A lone tryptophan stands out among the many threonines, serines and glycines of this binding site, a patch of strands and loops on side tail fibre repeat 2 of the bacteriophage lambda protein Stf.

The target sequence is: MAALSDYAEKLLLDWAMTTGSATRPTSWHVALYTAAPSDSGGGTEVSTGGYSRQSVTFGAASSPGGTTSNTNAVSFTASGANYGTVTHIGIFDNSTGGNLLWQGALTASKTVNDGDTLEFSIGNIDLTLA

The binder, an antibody Fv, starts as: VH: EVQLVQSGAEVKKPGESLKISCKGSGYTDTGYNIGWVRQMPGKGLEWMGIILPRDSIIRYSPSFQGQVTISADKSITTAYLQWSSLKASDTAMYYCARLEFGYGGAYGYWGQGTLVTVSS VL: DIVMTQTPLSSPVTLGQPASISCRSSQSLVGFGFSNRLSWLQQRPGQPPRLLIYKGSNRFSGVPDRFSGSGAGTDFTLKISRVEAEDVGVYYCMQSLESPPTFGGGTKVEIK

Predicted structure:
Amino acid sequence: MAALSDYAEKLLLDWAMTTGSATRPTSWHVALYTAAPSDSGGGTEVSTGGYSRQSVTFGAASSPGGTTSNTNAVSFTASGANYGTVTHIGIFDNSTGGNLLWQGALTASKTVNDGDTLEFSIGNIDLTLA
Amino acid sequence: EVQLVQSGAEVKKPGESLKISCKGSGYTDTGYNIGWVRQMPGKGLEWMGIILPRDSIIRYSPSFQGQVTISADKSITTAYLQWSSLKASDTAMYYCARLEFGYGGAYGYWGQGTLVTVSS
Amino acid sequence: DIVMTQTPLSSPVTLGQPASISCRSSQSLVGFGFSNRLSWLQQRPGQPPRLLIYKGSNRFSGVPDRFSGSGAGTDFTLKISRVEAEDVGVYYCMQSLESPPTFGGGTKVEIK
């Protein structure tokens, strides 16, 4: 099941349920992990093979249901070294640093060796708030 | 009340250009992907490509890359499929369809189709 | 590309009797959230495709409950519990796990 980060939970509640200030993210990036992040962050993000987070955009959320999915294919290609075995993804509000917004386990881990491409096809990353 | 309404049937000669349209109604959000699907006479369905009108993000099937141009005008919620030089083998029915997010990549709403006939 | 194989090619059915259509993929269609990235479409004569089933087993809005989808991974089935005259047409499975999405070759359901 997908899980909002602690940061995202606070952001949404501040925005929806209080008069307080809450800064809306303006960009979204998929990050790959070889060891699980927690709701507060952590885990082991890929740092080899020419890795960088890849931009993602999401479509109109459904009503009813509260579901959206990626509107672009998100592709990672390892070069010069392996990424390792990817077990989780995260979604950040920045290409480097930034705040973790969402994280989730892959259905099956993916080993990404030098020269391999890991791609998430359009509509394949589902986010739901139930 | 979501509807996709396509432009009318076309009869063309080889070498002519053509642009057909798919206009969405019953929704105003341009953050929905629109796909194009070909059906040759008496044949099955072939995915041609997809566009996100909001951002003009386009992906083509390798079989159609370089063969057609997909575009959109988000101000009128319309996607387009275009040929610079038609061939007789382009004779087919062409459908647009809206991708439904959270539905596993399914297309929930389909246009009525545009029949394109290319003959000398 | 993921190859989708449908059987039978043609399914003549007596009105009111069940029909069953099989779809097999060249690789597993399980995606994020353990959902099967498989949908079923109906194309009545002279009409555009219509979504019946998404994620392998879920009926789309407005689809009668005589249509049901089952299966997982590589093997999927669409069943029509009691075929009506309006169910005549060609049925397609479609995978949406990998680009390009690909379709089965179709199964023609007709009244005998």

Binder residues carry H: for the heavy chain or L: for the light, and target residues have no prefix. Numbering runs sequentially along each chain and follows no antibody scheme. However believable they look, all structures and binding effects here are computed, not measured. Each trial mutates the best design so far, called the template.

## Trial 1: H:Gly105

What does asparagine in place of H:Gly105 do in CDR-H3? The modelled interface deteriorates, and the template stays. The glycine only grazes Gly123, and the mutant cannot be placed reliably on the target. The loop may need glycine's small size or backbone freedom.

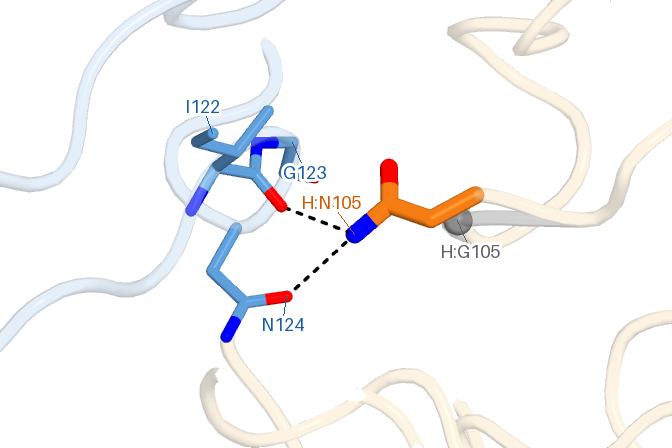
Asparagine in place of H:Gly105 near Ile122, Gly123 and Asn124, with the old residue gray, the new orange and the target blue. Throughout, dashed lines are the polar contacts of just the one model drawn; the text follows the consensus of the predictions, so the two can differ.

## Trial 2: H:Phe101

How does leucine in place of H:Phe101 fare in the same loop? It improves the modelled interface and joins the template. Phenylalanine lies against Gly59, Thr68, Ser69 and Thr71, and leucine keeps all but Ser69. A smaller, branched hydrophobic group may fit these small residues more comfortably than a rigid ring.

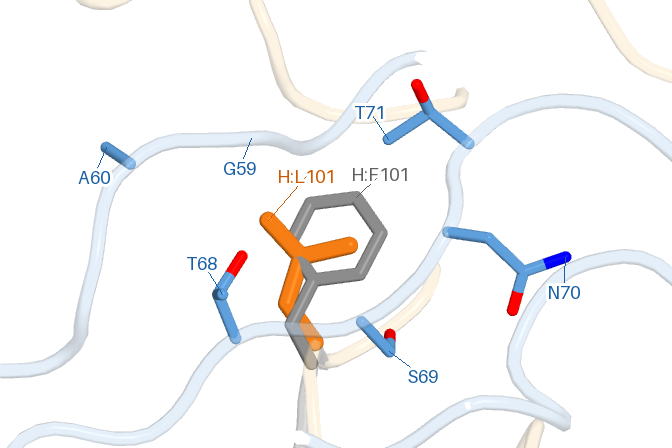
Leucine in place of H:Phe101, with Gly59, Thr68, Ser69 and Thr71.

## Trial 3: H:Asp29 and L:Lys55

What comes of valine in place of H:Asp29 together with histidine in place of L:Lys55? The modelled interface deteriorates, so neither is kept. In CDR-H1, valine loses the aspartate's contact with Ala60. In CDR-L2, lysine's salt bridge with Asp126 dwindles to a faint touch from the shorter, mostly neutral histidine. The backbone of L:Ser96 also loses its hydrogen bond to Asn124. The missing charge is a plausible cause, but the mutations are not tested separately.

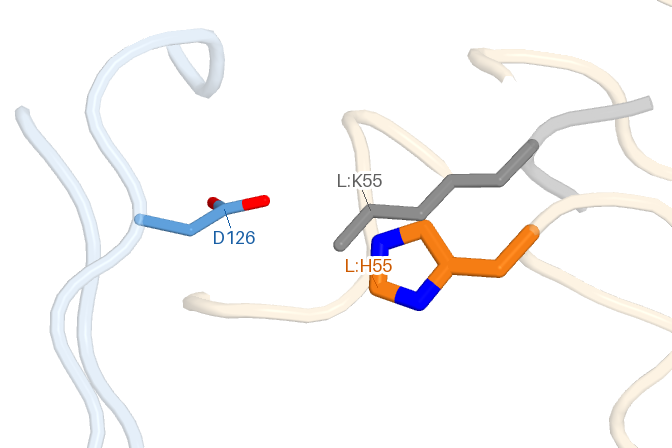
Histidine in place of L:Lys55, beside Asp126.

## Trial 4: H:Leu52

How does CDR-H2 take tyrosine in place of H:Leu52? The modelled interface deteriorates sharply, and the template is unchanged. Leucine rests against Thr71 in a target loop. The mutant yields no trustworthy arrangement of the complex, so contacts cannot explain the result on this template.

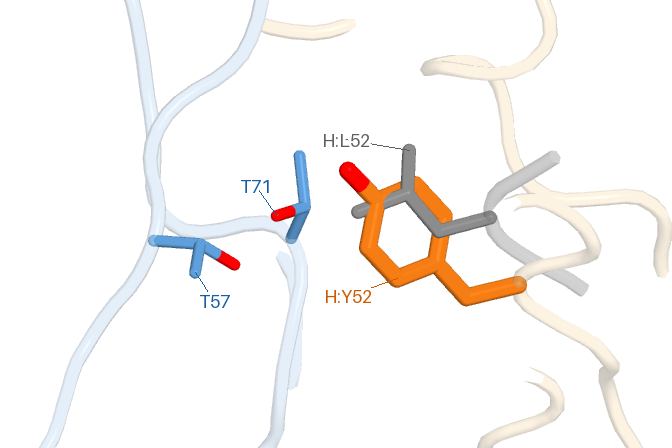
Tyrosine in place of H:Leu52, with Thr57 and Thr71.

## Trial 5: H:Asn33

What about threonine in place of H:Asn33, in CDR-H1? A large deterioration of the modelled interface follows, and asparagine stays. It sits against Thr71 and hydrogen-bonds to that residue's backbone, whereas the mutant's position on the target is uncertain. Threonine is also polar, but may be too short to make the same bond.

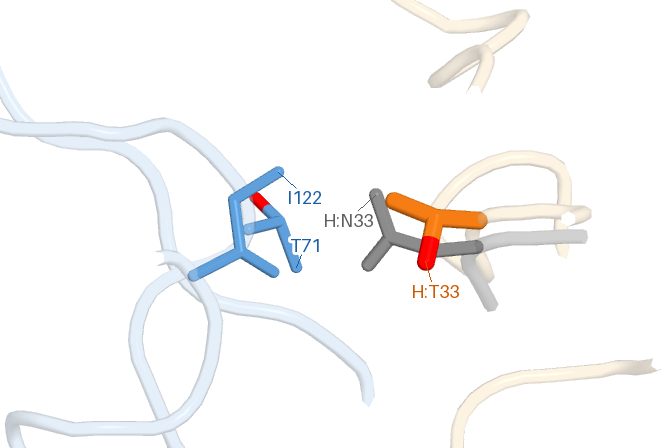
Threonine in place of H:Asn33, near Thr71 and Ile122.

## Trial 6: H:Gly104

What happens with serine in place of H:Gly104? The modelled interface deteriorates greatly, and the mutation is dropped. This CDR-H3 glycine just brushes Gly123 and Asp126, and no dependable pose emerges with serine. Even a small side chain may crowd the loop or alter its turn.

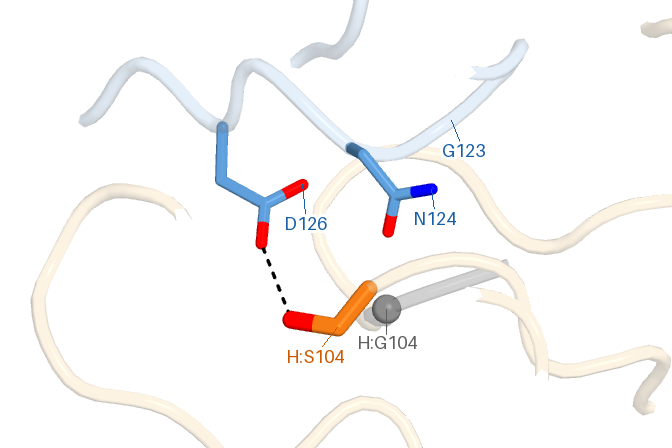
Serine in place of H:Gly104, with Gly123, Asn124 and Asp126.

## Trial 7: H:Gly105

How does asparagine in place of H:Gly105 fare now that the template carries H:Leu101? The modelled interface deteriorates steeply, so glycine remains. Its light touch on Gly123 again gives way to an unreliable model. The similar response on both templates suggests a need for glycine itself.

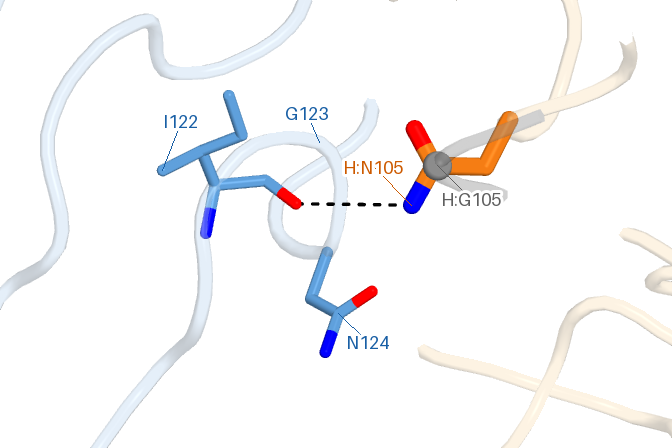
Asparagine in place of H:Gly105, beside Ile122, Gly123 and Asn124.

## Trial 8: L:Val30

In CDR-L1, what is the effect of asparagine in place of L:Val30? The modelled interface deteriorates, and valine is retained. Valine leans on Thr107, while asparagine finds no lasting partner, and a hydrogen bond from L:Arg37 to Asn124 disappears. A nonpolar side chain probably suits threonine's methyl group better than an amide does.

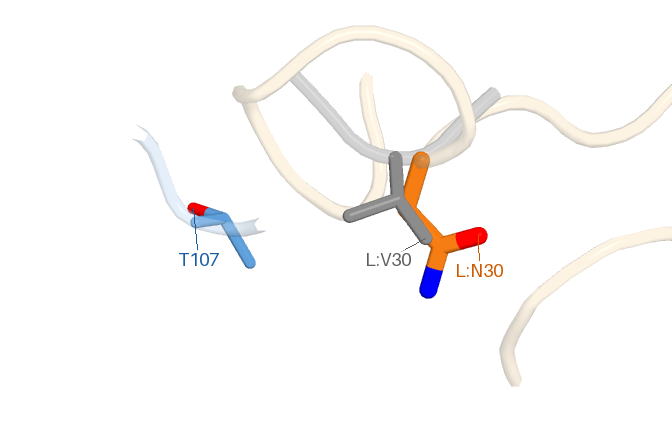
Asparagine in place of L:Val30, near Thr107.

## Trial 9: H:Ile57

And asparagine in place of H:Ile57, in CDR-H2? The modelled interface improves, making this the new template. Isoleucine presses against Asn72, whereas asparagine only skims Thr71 and Asn72. Lighter contact does not itself explain the gain, though an amide may be more at home beside this polar loop.

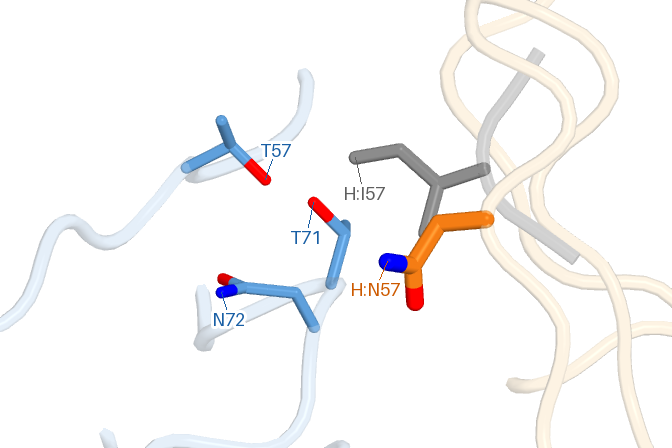
Asparagine in place of H:Ile57, with Thr57, Thr71 and Asn72.

## Trial 10: L:Phe32

What does valine in place of L:Phe32 bring to CDR-L1? It makes the modelled interface deteriorate and is set aside. The ring contacts Ala2, Ile89 and Ile125, while valine meets Leu106, Phe120 and Ile125. The backbones of L:Ser96 and L:Leu97 also lose their hydrogen bonds to Asn124. The larger ring may seat the light chain better on this hydrophobic patch.

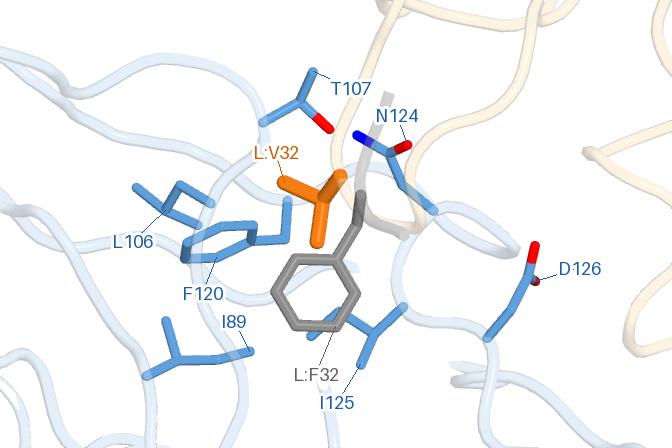
Valine in place of L:Phe32, among Ile89, Leu106, Phe120 and Ile125.

## Trial 11: H:Leu52

How does serine in place of H:Leu52 compare with the template? The modelled interface deteriorates severely, and serine is not kept. Leucine's packing against Thr71 becomes a hydrogen bond to its backbone. Elsewhere, H:Asn33 gains contact with Ile122, H:Arg59 meets Ala73 and the H:Gly104 backbone bonds to Asp126, but the L:Leu97 backbone releases Ser121. The added contacts apparently cannot make up for that loss and the reduced cover over Thr71.

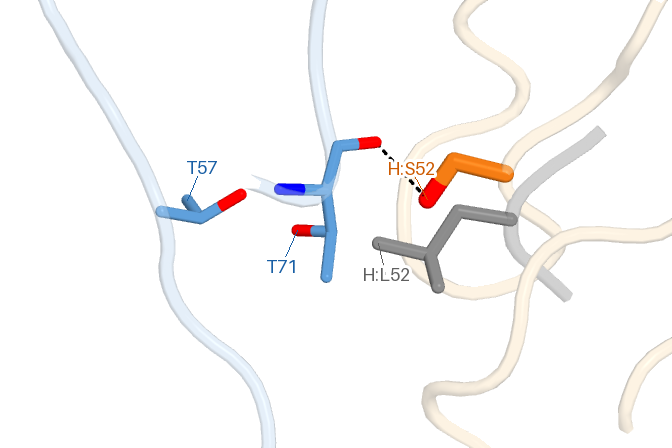
Serine in place of H:Leu52, with Thr57 and Thr71.

## Trial 12: H:Tyr32

What follows from phenylalanine in place of H:Tyr32, which removes a hydroxyl from CDR-H1? The modelled interface deteriorates sharply, so tyrosine stays. Neither ring touches the target consistently, suggesting an indirect effect. H:Asn33 loses its bond and packing with Thr71, which H:Asp55 now engages, and H:Leu52 replaces H:Ile50 against Ile122. The contacts do not show why the hydroxyl matters.

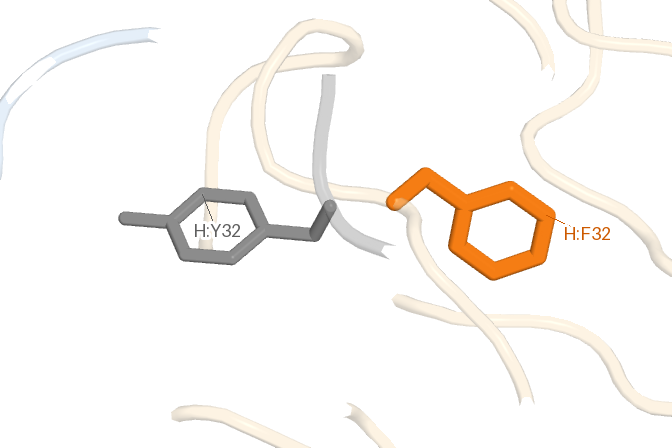
Phenylalanine in place of H:Tyr32, with the old binder laid onto the new pose and no target residue near enough to draw.

## Trial 13: L:Gly31

How does CDR-L1 respond to histidine in place of L:Gly31? The modelled interface deteriorates, leaving the template as it is. Glycine lightly touches Thr107, while histidine lies against Phe120 and Asn124. L:Phe32 also reaches Phe120 and the L:Gly33 backbone bonds to Thr107, but L:Phe34 loses contact with that threonine. The added bulk may push the loop into a less favorable shape.

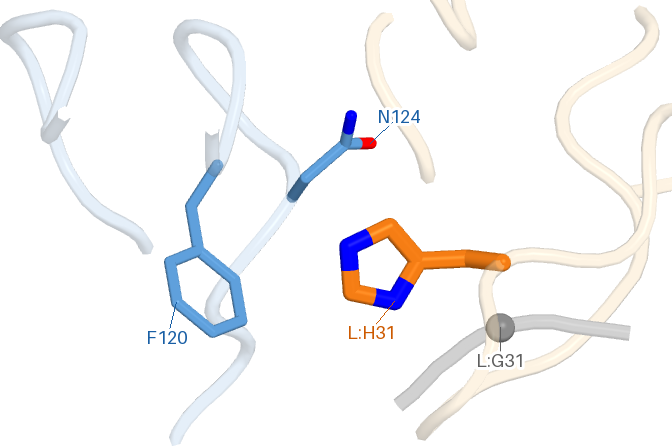
Histidine in place of L:Gly31, beside Phe120 and Asn124.

## Trial 14: H:Leu52 and L:Phe34

What results from tyrosine in place of H:Leu52 combined with glycine in place of L:Phe34? The modelled interface improves, and both enter the template. Tyrosine covers Thr71 as leucine does. In CDR-L1, the ring's contacts with Met1 and Thr107 give way to a hydrogen bond from glycine's backbone to Thr107. Meanwhile, H:Gly31 bonds backbone to backbone with Ala60, and H:Tyr32 settles against that alanine.

Neither mutation can take the credit alone. Tyrosine fares very poorly in trial 4, without H:Asn57 or L:Gly34, so its effect appears to depend on the rest of the binder.

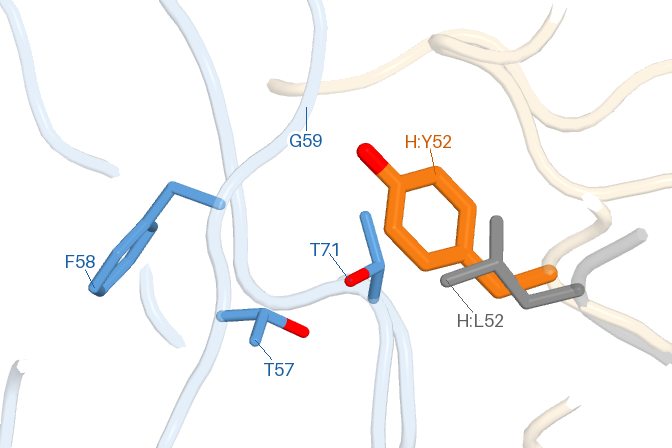
Tyrosine in place of H:Leu52, with Thr57, Phe58, Gly59 and Thr71.

## Trial 15: H:Asp29

What does phenylalanine in place of H:Asp29 do? It improves the modelled interface and is carried forward. Neither residue holds a steady contact with the target here, so contacts offer no explanation. The ring might help shape CDR-H1 from within.

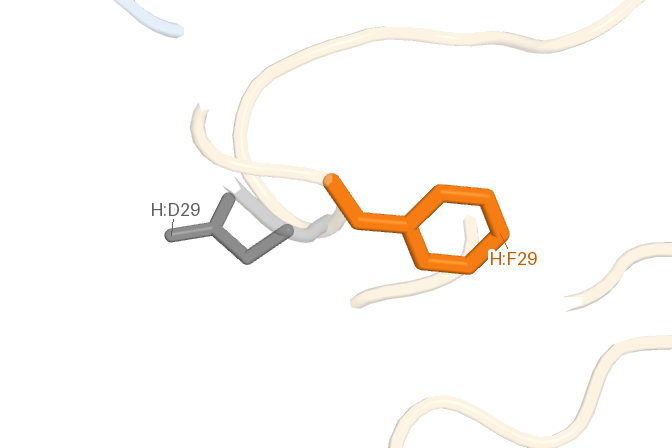
Phenylalanine in place of H:Asp29, with no target residue close enough to show.

## Trial 16: L:Ser96

In CDR-L3, how does glutamine in place of L:Ser96 fare? The modelled interface is essentially unchanged, and serine stays. Glutamine preserves the backbone hydrogen bond to Asn124 and adds a side-chain bond to the backbone of Ile122. The L:Ser99 backbone gains a bond to Ser121, while L:Arg37 loses its bond to Asn124. These changes may simply offset each other.

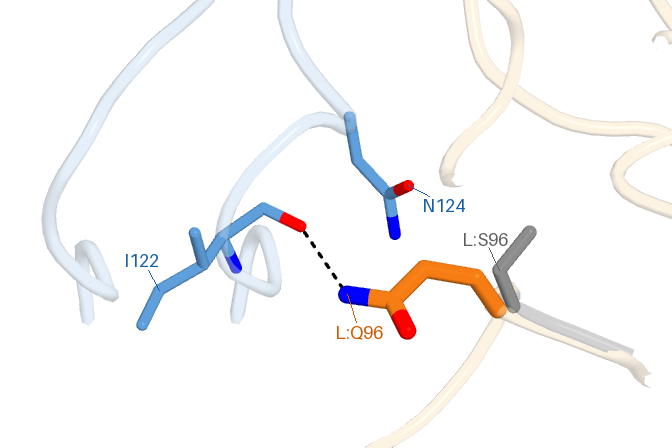
Glutamine in place of L:Ser96, near Ile122 and Asn124.

## What the predictions favor

The best design is the template from trial 15, whose modelled interface is confidently predicted and greatly improved over the start. It carries H:Phe29, H:Tyr52, H:Asn57, H:Leu101 and L:Gly34.

Its sequence is: VH: EVQLVQSGAEVKKPGESLKISCKGSGYTFTGYNIGWVRQMPGKGLEWMGIIYPRDSNIRYSPSFQGQVTISADKSITTAYLQWSSLKASDTAMYYCARLELGYGGAYGYWGQGTLVTVSS VL: DIVMTQTPLSSPVTLGQPASISCRSSQSLVGFGGSNRLSWLQQRPGQPPRLLIYKGSNRFSGVPDRFSGSGAGTDFTLKISRVEAEDVGVYYCMQSLESPPTFGGGTKVEIK

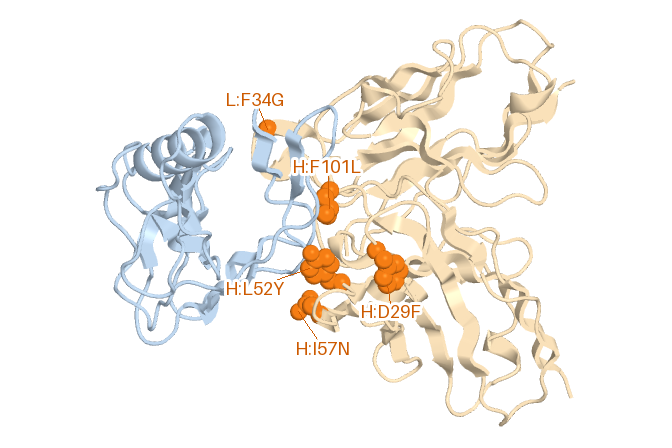
The whole final complex, with the target pale blue, the binder pale orange and side chains that differ from the start as orange spheres.

On the heavy chain, the predictions favor close packing around Thr71: an amide at H:Asn33 to bond with its backbone, leucine over phenylalanine at H:101, and a sizeable side chain at H:52, with tyrosine favored only alongside the other mutations. Polar H:Asn57 is preferred beside Asn72. H:Ile50 covers Ile122 and H:Arg59 pairs with Glu119, though neither is varied.

On the light chain, they favor aromatic L:Phe32 against Ile89, Trp102, Gly104, Leu106 and Ile125, nonpolar L:Val30, and glycines at L:31, L:33 and L:34 whose backbones bond to Thr107. Positive L:Arg37 and L:Lys55 meet Asp126, while the CDR-L3 backbone holds Ser121 and Asn124.

The predictions argue against adding side chains at H:Gly104, H:Gly105 or L:Gly31, shrinking H:52 to serine, removing the hydroxyl of H:Tyr32 and, less certainly, giving up positive charge near Asp126. An extra hydrogen bond is no guarantee of a better modelled interface, particularly when existing contacts are lost along the way.